A tryptophan on a surface loop, flanked by a lysine and a glycine, is the most distinctive residue of this site. The target is a DUF1801 domain-containing protein from Gammaproteobacteria, and the binder is a 90-residue minibinder. Every structure and outcome here is computed rather than measured, so even a believable effect on binding remains a prediction.

Target sequence: MNNQKPLSSKKPPVPNEDHQLIEDWIANAKPALNPVVSELDKLIVQELKNPRYAIKWGKAYYGSTQSGWCIELVAYDVSVNVVFLNGDQLDDPPELGNETRYVKIRNPEEAKSAQIAEWIKQSCQLSGWAW

Starting binder sequence: NEEEEDAMRSVYISAQALLKEMEREGPSSGERERQQQRLQQLLQRYERQRGSMSRRERYEAYKEFVQAIEEYVDPDDSPNFPTSFSLDEQ

Modelled complex:
Amino acid sequence: MNNQKPLSSKKPPVPNEDHQLIEDWIANAKPALNPVVSELDKLIVQELKNPRYAIKWGKAYYGSTQSGWCIELVAYDVSVNVVFLNGDQLDDPPELGNETRYVKIRNPEEAKSAQIAEWIKQSCQLSGWAW
Amino acid sequence: NEEEEDAMRSVYISAQALLKEMEREGPSSGERERQQQRLQQLLQRYERQRGSMSRRERYEAYKEFVQAIEEYVDPDDSPNFPTSFSLDEQ
């Protein structure tokens, strides 16, 4: 089933150019996960040429004007979930999810894995949720 | 299962974010105060009970959170609520 189907009746988050939105969101996240979120933020921003950001429903959205929203970050009590909104387009996608795929990152070492970097790179170059 | 747990976590995060937004808006009255108190009570109950809830109880909590969010926000602006959390044995 699709994790994107309800989006046909919902408005996508409104894009903002200012990364301060993300920095404020990180500052309000759980302190234990800040190193994880900060590492993921850096990796994602490195891959986006014309980045756009949003905070909606307590979650951070990353995308570009060319592709729409591609990655959603969610910080839970013990993990950060990296949600690839275009996950069904990825090579060797994460196992969790359906059309959107996601992976759970629990510490900074996991955030630095080559697999995470590769998925982020691919996702940021693919079409996502248009705004 | 793991996706059901993530659905509950997702709605819980959205509810926490909504409560923080209500609190930033300052003192409220009437319907807004009732909605804020309702959400506050749901969050407190869930946080107290989460380690001992059955799957059915978690599903009922999930539905209560969805209802509380939808009573407050514009339907077009509400979160997508994951549909992977259902009681399909009935």
């Amino acid at each position: 089933m699709n994790n994107q189907k309800p989006l046909s009746s919902k408005k996508p988050p409104v894009p903002n150019e200012d990364h301060q939105l993300i920095e404020d969101w990180i500052a309000n996240a759980k302190p234990a996960l800040n190193p994880v979120v900060s590492e993921l933020d850096k990796l994602i921003v490195q891959e986006l040429k014309n980045p756009r950001y949003a905070i909606k429903w307590g979650k951070a959205y990353y995308g570009s004007t060319q592709s729409g929203w591609c990655i959603e970050l969610v910080a839970y009590d013990v993990s950060v979930n990296v949600v690839f909104l275009n996950g069904d387009q990825l090579d060797d996608p994460p196992e969790l999810g359906n059309e959107t795929r996601y992976v759970k990152i629990r510490n900074p070492e996991e955030a630095k894995s080559a697999q995470i970097a590769e998925w982020i790179k691919q996702s940021c170059q693919l079409s996502g949720w248009a705004w | 299962n793991e996706e059901e747990e993530d659905a509950m976590r997702s709605v819980y995060i959205s509810a926490q974010a909504l409560l923080k937004e209500m609190e930033r808006e300052g003192p409220s009255s009437g319907e807004r105060e009732r909605q804020q108190q309702r959400l506050q009570q749901l969050l407190q109950r869930y946080e107290r009970q989460r380690g001992s809830m059955s799957r059915r109880e978690r599903y009922e909590a999930y539905k209560e959170f969805v209802q509380a969010i939808e009573e407050y926000v514009d339907p077009d602006d509400s979160p997508n609520f994951p549909t992977s959390f259902s009681l399909d044995e009935q």

That tryptophan is the target's Trp57. The binder's first helix runs past it and on toward the target's Tyr76, Tyr102 and Lys104, while a binder loop meets the target's Lys10, Lys11 and Lys56. Each step alters the best design so far and is compared with it.

The first step changes Ala17 to Trp in the first helix, and the design is predicted to bind better. Alanine touches only the target's Trp57, whereas the broad indole ring lies against Lys56, Trp57 and Gly58, probably burying more of the loop. Trp17 is carried forward.

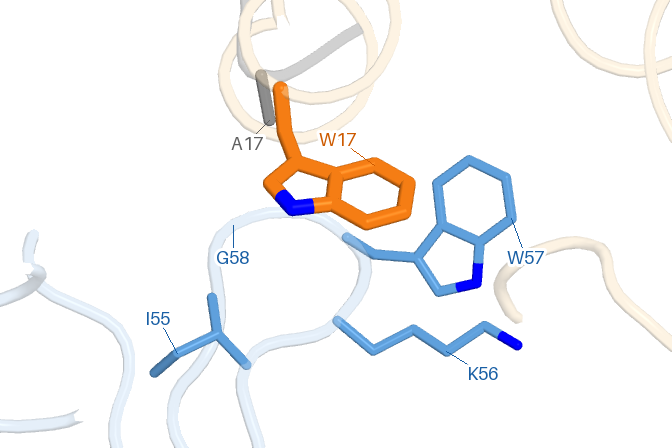
Ala17 to Trp beside Lys56, Trp57 and Gly58, with the old side chain gray, the new one orange and target residues blue. Here and below, any dashes link polar atoms that lie close in one sampled model; the text follows the consensus of the predictions, so the two can differ.

Changing Asp6 to Gly, in the same helix, puts the design far behind in the prediction. Aspartate forms a salt bridge with the target's Lys104, while glycine only grazes Tyr76. The binder's Glu2 loses its own bridge to that lysine, and glycine may also loosen the helix.

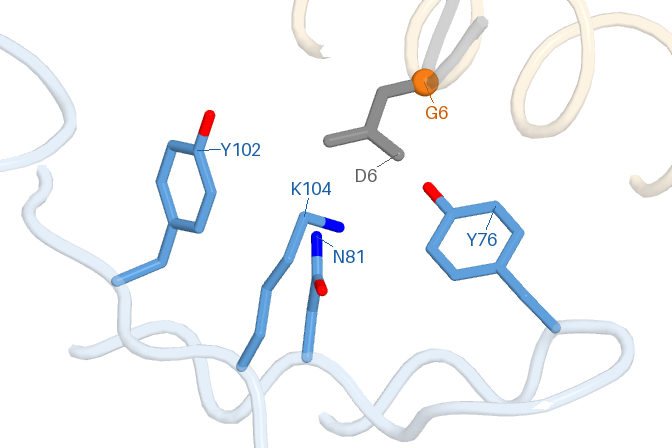
Asp6 to Gly, near the target's Tyr76, Tyr102 and Lys104.

With Ile13 to Trp, the binder is predicted to bind worse. Tryptophan keeps isoleucine's packing against the target's Gly58 and Tyr76, reaches Val74 and hydrogen bonds to the Gly58 backbone. However, the binder's Ser14 and Asp77 lose their hydrogen bonds with Trp57, suggesting that the larger ring disturbs the fit nearby.

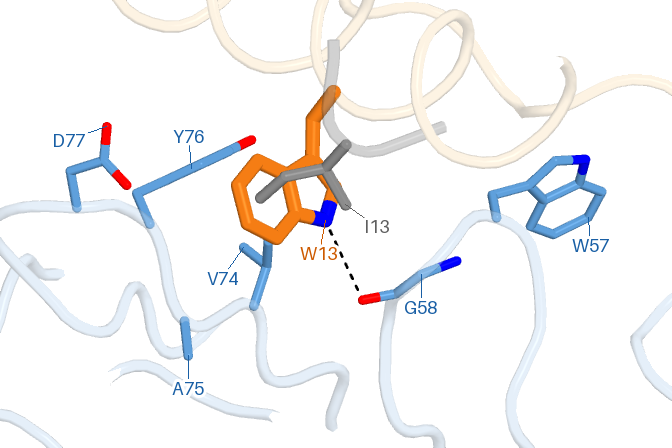
Ile13 to Trp, with the target's Gly58, Val74 and Tyr76.

Next, Trp17 to Arg comes out far behind in the prediction. The variant yields no reliable bound arrangement, so its contacts cannot be read. Plausibly, a flexible positive side chain is a poor substitute for a ring beside the target's Lys56 and Lys59.

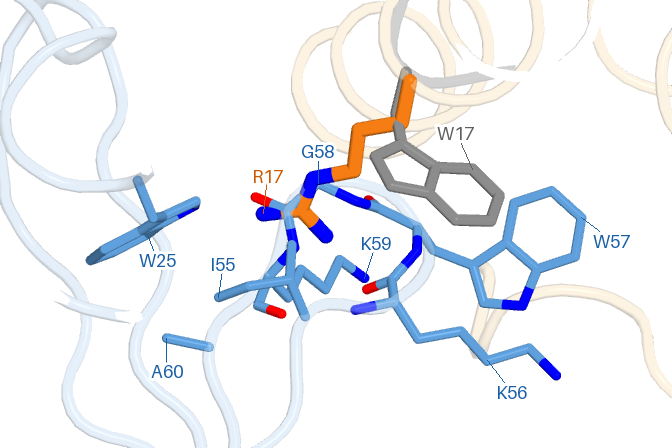
Trp17 to Arg, laid onto the earlier design's pose near the target's Lys56, Trp57 and Lys59.

Asn80 to Ser, in the binder's loop, leaves predicted binding about the same. Asparagine brushes the target's Lys5, Leu7 and Lys10, and serine only Lys10. Although the binder shifts, such faint contacts seem to matter little, and Asn80 stays.

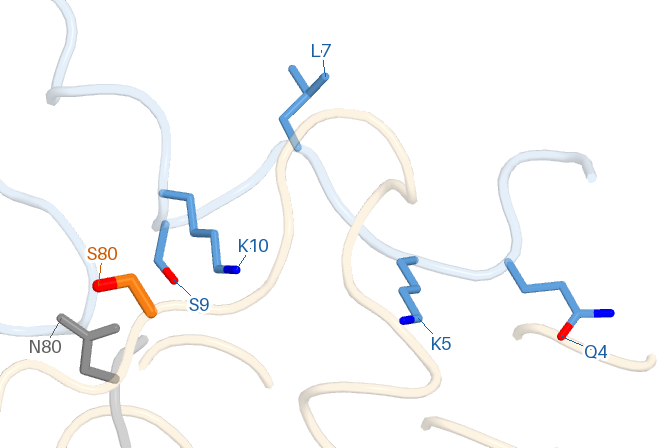
Asn80 to Ser, near the target's Lys5, Leu7 and Lys10.

Changing Ser14 to Leu gives far worse predicted binding. Both rest against the target's Trp57, but only serine has a hydroxyl to bond with its backbone. The binder shifts, gaining a hydrogen bond to the target's Tyr76 but losing others to Lys10, Lys11 and Lys59. This helix position appears to need something small and polar.

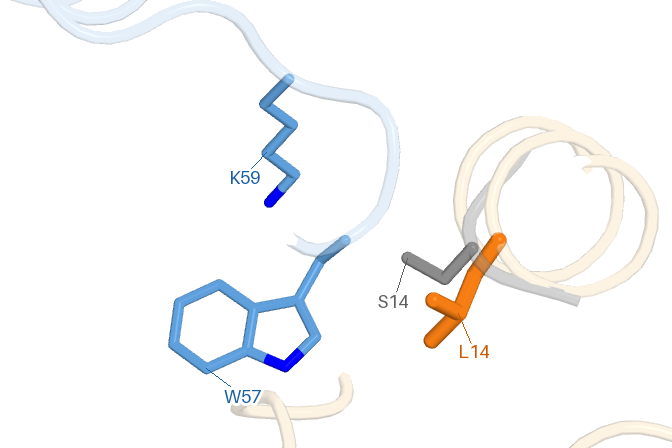
Ser14 to Leu, beside the target's Trp57 and Lys59.

Asn80 to Phe comes out ahead in the prediction. Where asparagine only skims the target, phenylalanine packs against Leu7, a hydrophobic pairing that may explain the gain. The binder's Glu3 also settles against the target's Leu96. Phe80 joins Trp17 in the best design so far.

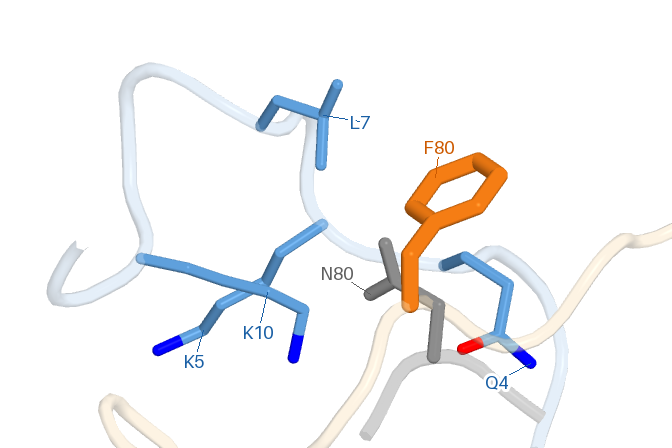
Asn80 to Phe, near the target's Leu7 and Lys10.

One step combines Ser14 to Lys, Trp17 to Arg, Arg50 to Gln and Glu70 to Asp, and falls far behind in the prediction. No dependable complex emerges. The changes remove both the serine and the ring that meet the target's Trp57, along with the second-helix arginine that pairs with the target's Asp77; Glu70 has no lasting contact to lose. Arg17 alone is already very damaging, so the others cannot be judged.

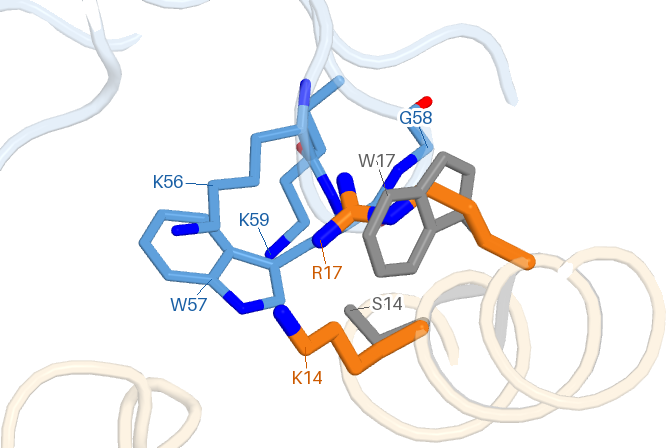
Trp17 to Arg and Ser14 to Lys, laid onto the earlier design's pose by the target's Lys56, Trp57 and Lys59.

Asn1 to Ser, Arg9 to Glu, Gly30 to Ala and Phe80 to Asn together are predicted to bind better. Positions 1 and 30 make no stable target contact, and position 80 gives up its packing on Leu7. Glu9, like arginine, lies against the target's Tyr76, but no longer puts a positive charge near Lys104. That relief is a plausible cause, though no variant isolates it. All four changes are kept.

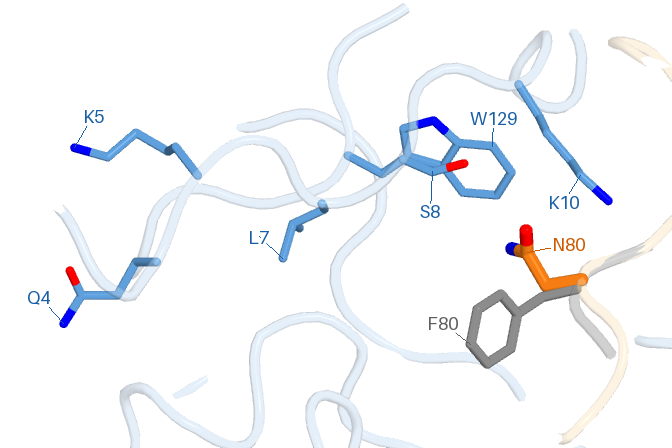
Phe80 to Asn, near the target's Leu7, Ser8, Lys10 and Trp129.

The combination of Glu2 to Ile, Glu9 to His, Pro79 to Lys and Phe81 to Tyr is predicted to bind far worse. Ile2 trades a salt bridge with the target's Lys104 for packing on Leu96, and Lys79 leaves Trp57 for the like-charged Lys10. His9 still meets Tyr76, and position 81 stays out of contact. The binder shifts and its loop loses bonds to Lys10 and Lys11, but no single change can be blamed.

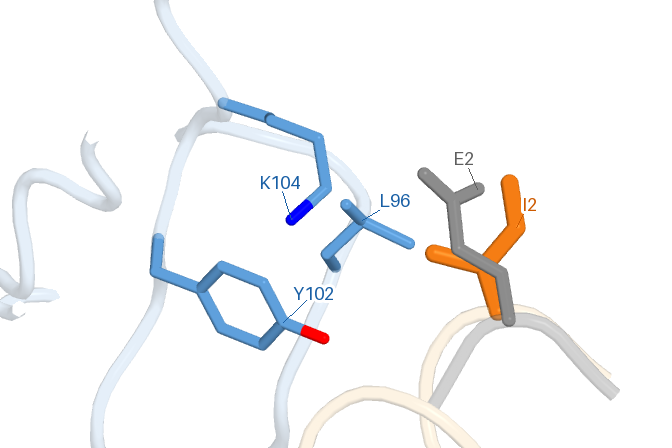
Glu2 to Ile, near the target's Leu96, Tyr102 and Lys104.

Glu3 to Leu comes out behind in the prediction. Glutamate packs against the target's Leu96 and hydrogen bonds to the Gly97 backbone, while leucine only brushes Gln4 and Tyr102. The binder's Asp6 also lets go of Tyr76 and Tyr102, so Glu3 may help seat this end of the helix.

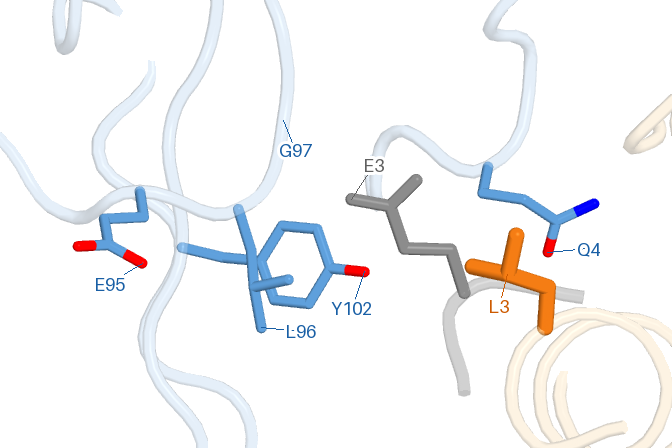
Glu3 to Leu, with the target's Leu96, Gly97 and Tyr102.

Making Glu2 to Phe, Asp77 to Pro, Ser78 to Asp and Pro79 to Arg in the binder gives far worse predicted binding. Phe2 moves from the target's Lys104 to Leu96, and Pro77 loses the salt bridge to Lys56 and the hydrogen bond with Trp57. Asp78 bonds with Lys56 instead of Lys10, and Arg79 hardly reaches the target. The binder shifts, and the cost cannot be divided among the changes.

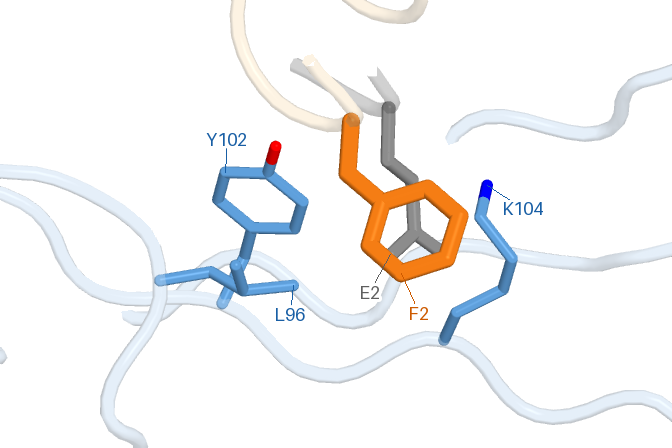
Glu2 to Phe, near the target's Leu96, Tyr102 and Lys104.

With Glu64 to Gln, in the third helix, the design is predicted to bind worse. Neither residue holds a contact with the target. Elsewhere, contacts are gained with the target's Lys10 and Lys59 and lost with Lys11 and Leu96, which offers no clear explanation.

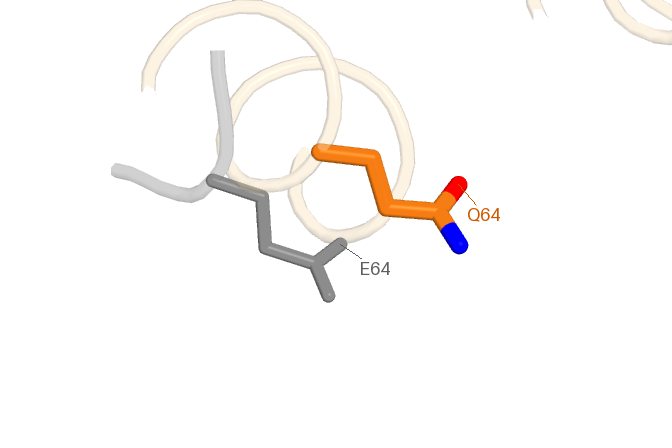
Glu64 to Gln, with no target residue close enough to draw.

Glu25 to Arg, late in the first helix, also comes out behind in the prediction. It is away from the interface, though the binder's Glu2 loses its bridge to Lys104. A less negative binder might suit this lysine-rich site less well, but the local contacts do not establish that.

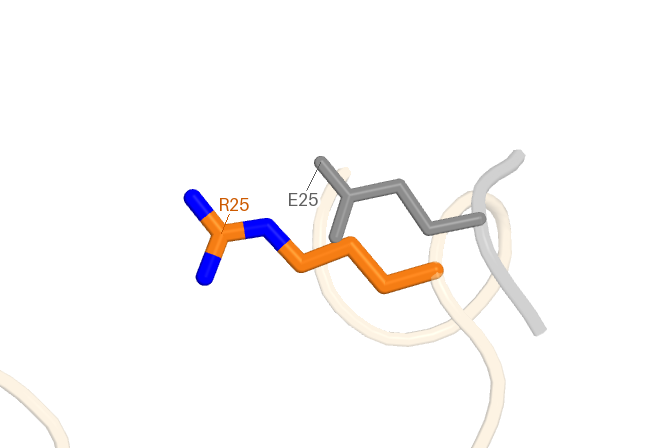
Glu25 to Arg, too far from the target for any of its residues to appear.

Pro79 to Tyr is predicted to bind worse. Tyrosine still packs against the target's Trp57, but the backbone hydrogen bond to Lys10 disappears and the neighboring loop contacts rearrange. Proline's rigidity may hold the loop in a useful shape.

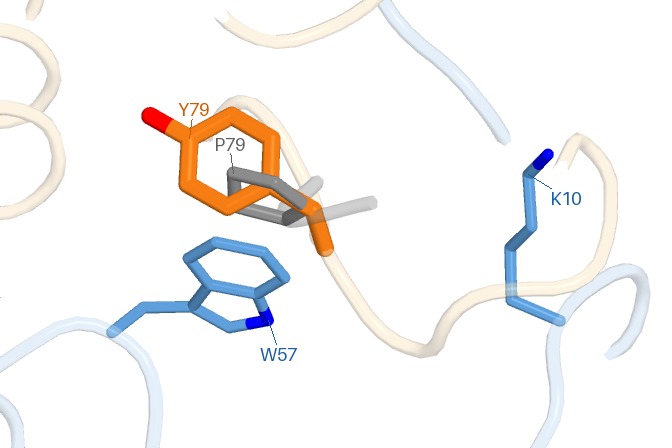
Pro79 to Tyr, with the target's Lys10 and Trp57.

Changing Asp6 to Asn leaves the design far behind in the prediction. Asparagine is almost the same shape and hydrogen bonds to the target's Tyr102 and Lys104, but it cannot form a salt bridge, and Glu2's bridge goes too. Taken with the glycine result, this points to the negative charge as what counts.

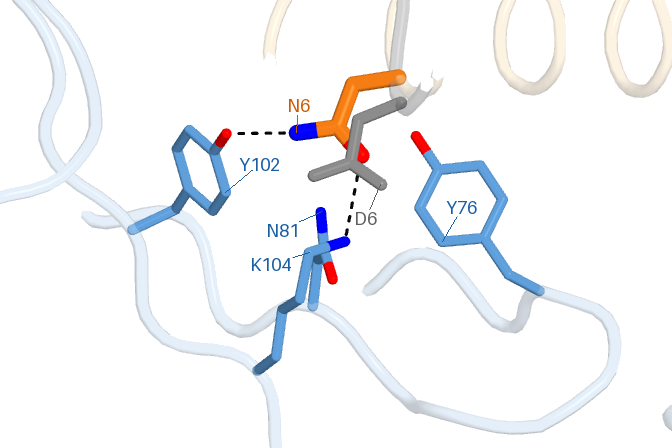
Asp6 to Asn, facing the target's Tyr102 and Lys104.

Ser10 to Asp comes out about level in the prediction. Serine's hydrogen bond to the target's Lys59 becomes a salt bridge, and aspartate also bonds to Tyr76. Meanwhile the binder's Glu3 loses hold of Leu96 and Gly97, so gains and losses may cancel. Ser10 stays.

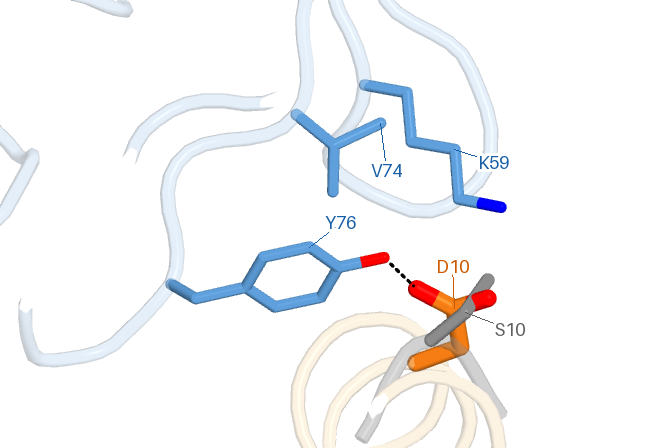
Ser10 to Asp, with the target's Lys59 and Tyr76.

With Trp17 to Leu, the binder is predicted to bind far worse. Leucine reaches only the target's Trp57, and the binder's Ile13 and Ser14 lose their packing on Gly58 and hydrogen bond to Trp57, respectively. Alanine, arginine and leucine all trail tryptophan here, suggesting that a broad, flat ring matters more than hydrophobicity alone.

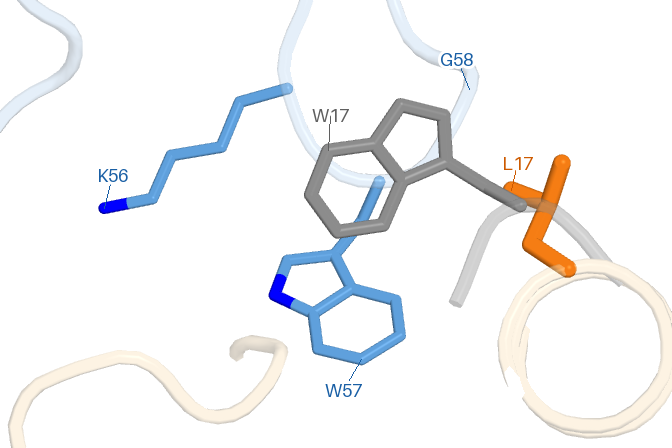
Trp17 to Leu, against the target's Lys56, Trp57 and Gly58.

The best design overall carries Asn1 to Ser, Arg9 to Glu, Ala17 to Trp and Gly30 to Ala, with position 80 back to asparagine. It is predicted to bind far better than the start, with a confidently modelled interface.

Final binder sequence: SEEEEDAMESVYISAQWLLKEMEREGPSSAERERQQQRLQQLLQRYERQRGSMSRRERYEAYKEFVQAIEEYVDPDDSPNFPTSFSLDEQ

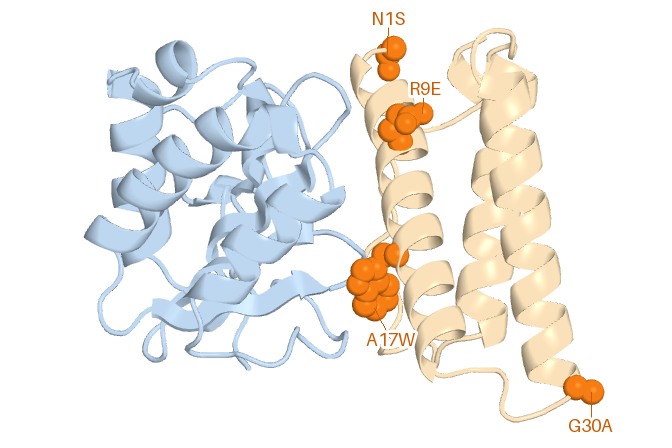
The whole final complex, with the target pale blue, the binder pale orange and side chains that differ from the start as orange spheres.

Against this target, the predictions favor a first helix anchored in two places. At the target's Trp57 loop, they favor tryptophan at binder position 17, a small hydrogen-bonding serine at 14 and a compact isoleucine at 13. Near the target's Tyr102 and Lys104, they favor a charged aspartate at 6, with glutamate at 3 and, less certainly, at 2 and 9. Position 10 accepts serine or aspartate opposite the target's Lys59. The binder's loop does best with proline at 79 and its bonds to the target's Lys10, Lys11 and Lys56 intact. The predictions argue against extra bulk at 13 or 14, losing the ring at 17 or the charge at 6, and removing acidic residues casually, even away from the interface.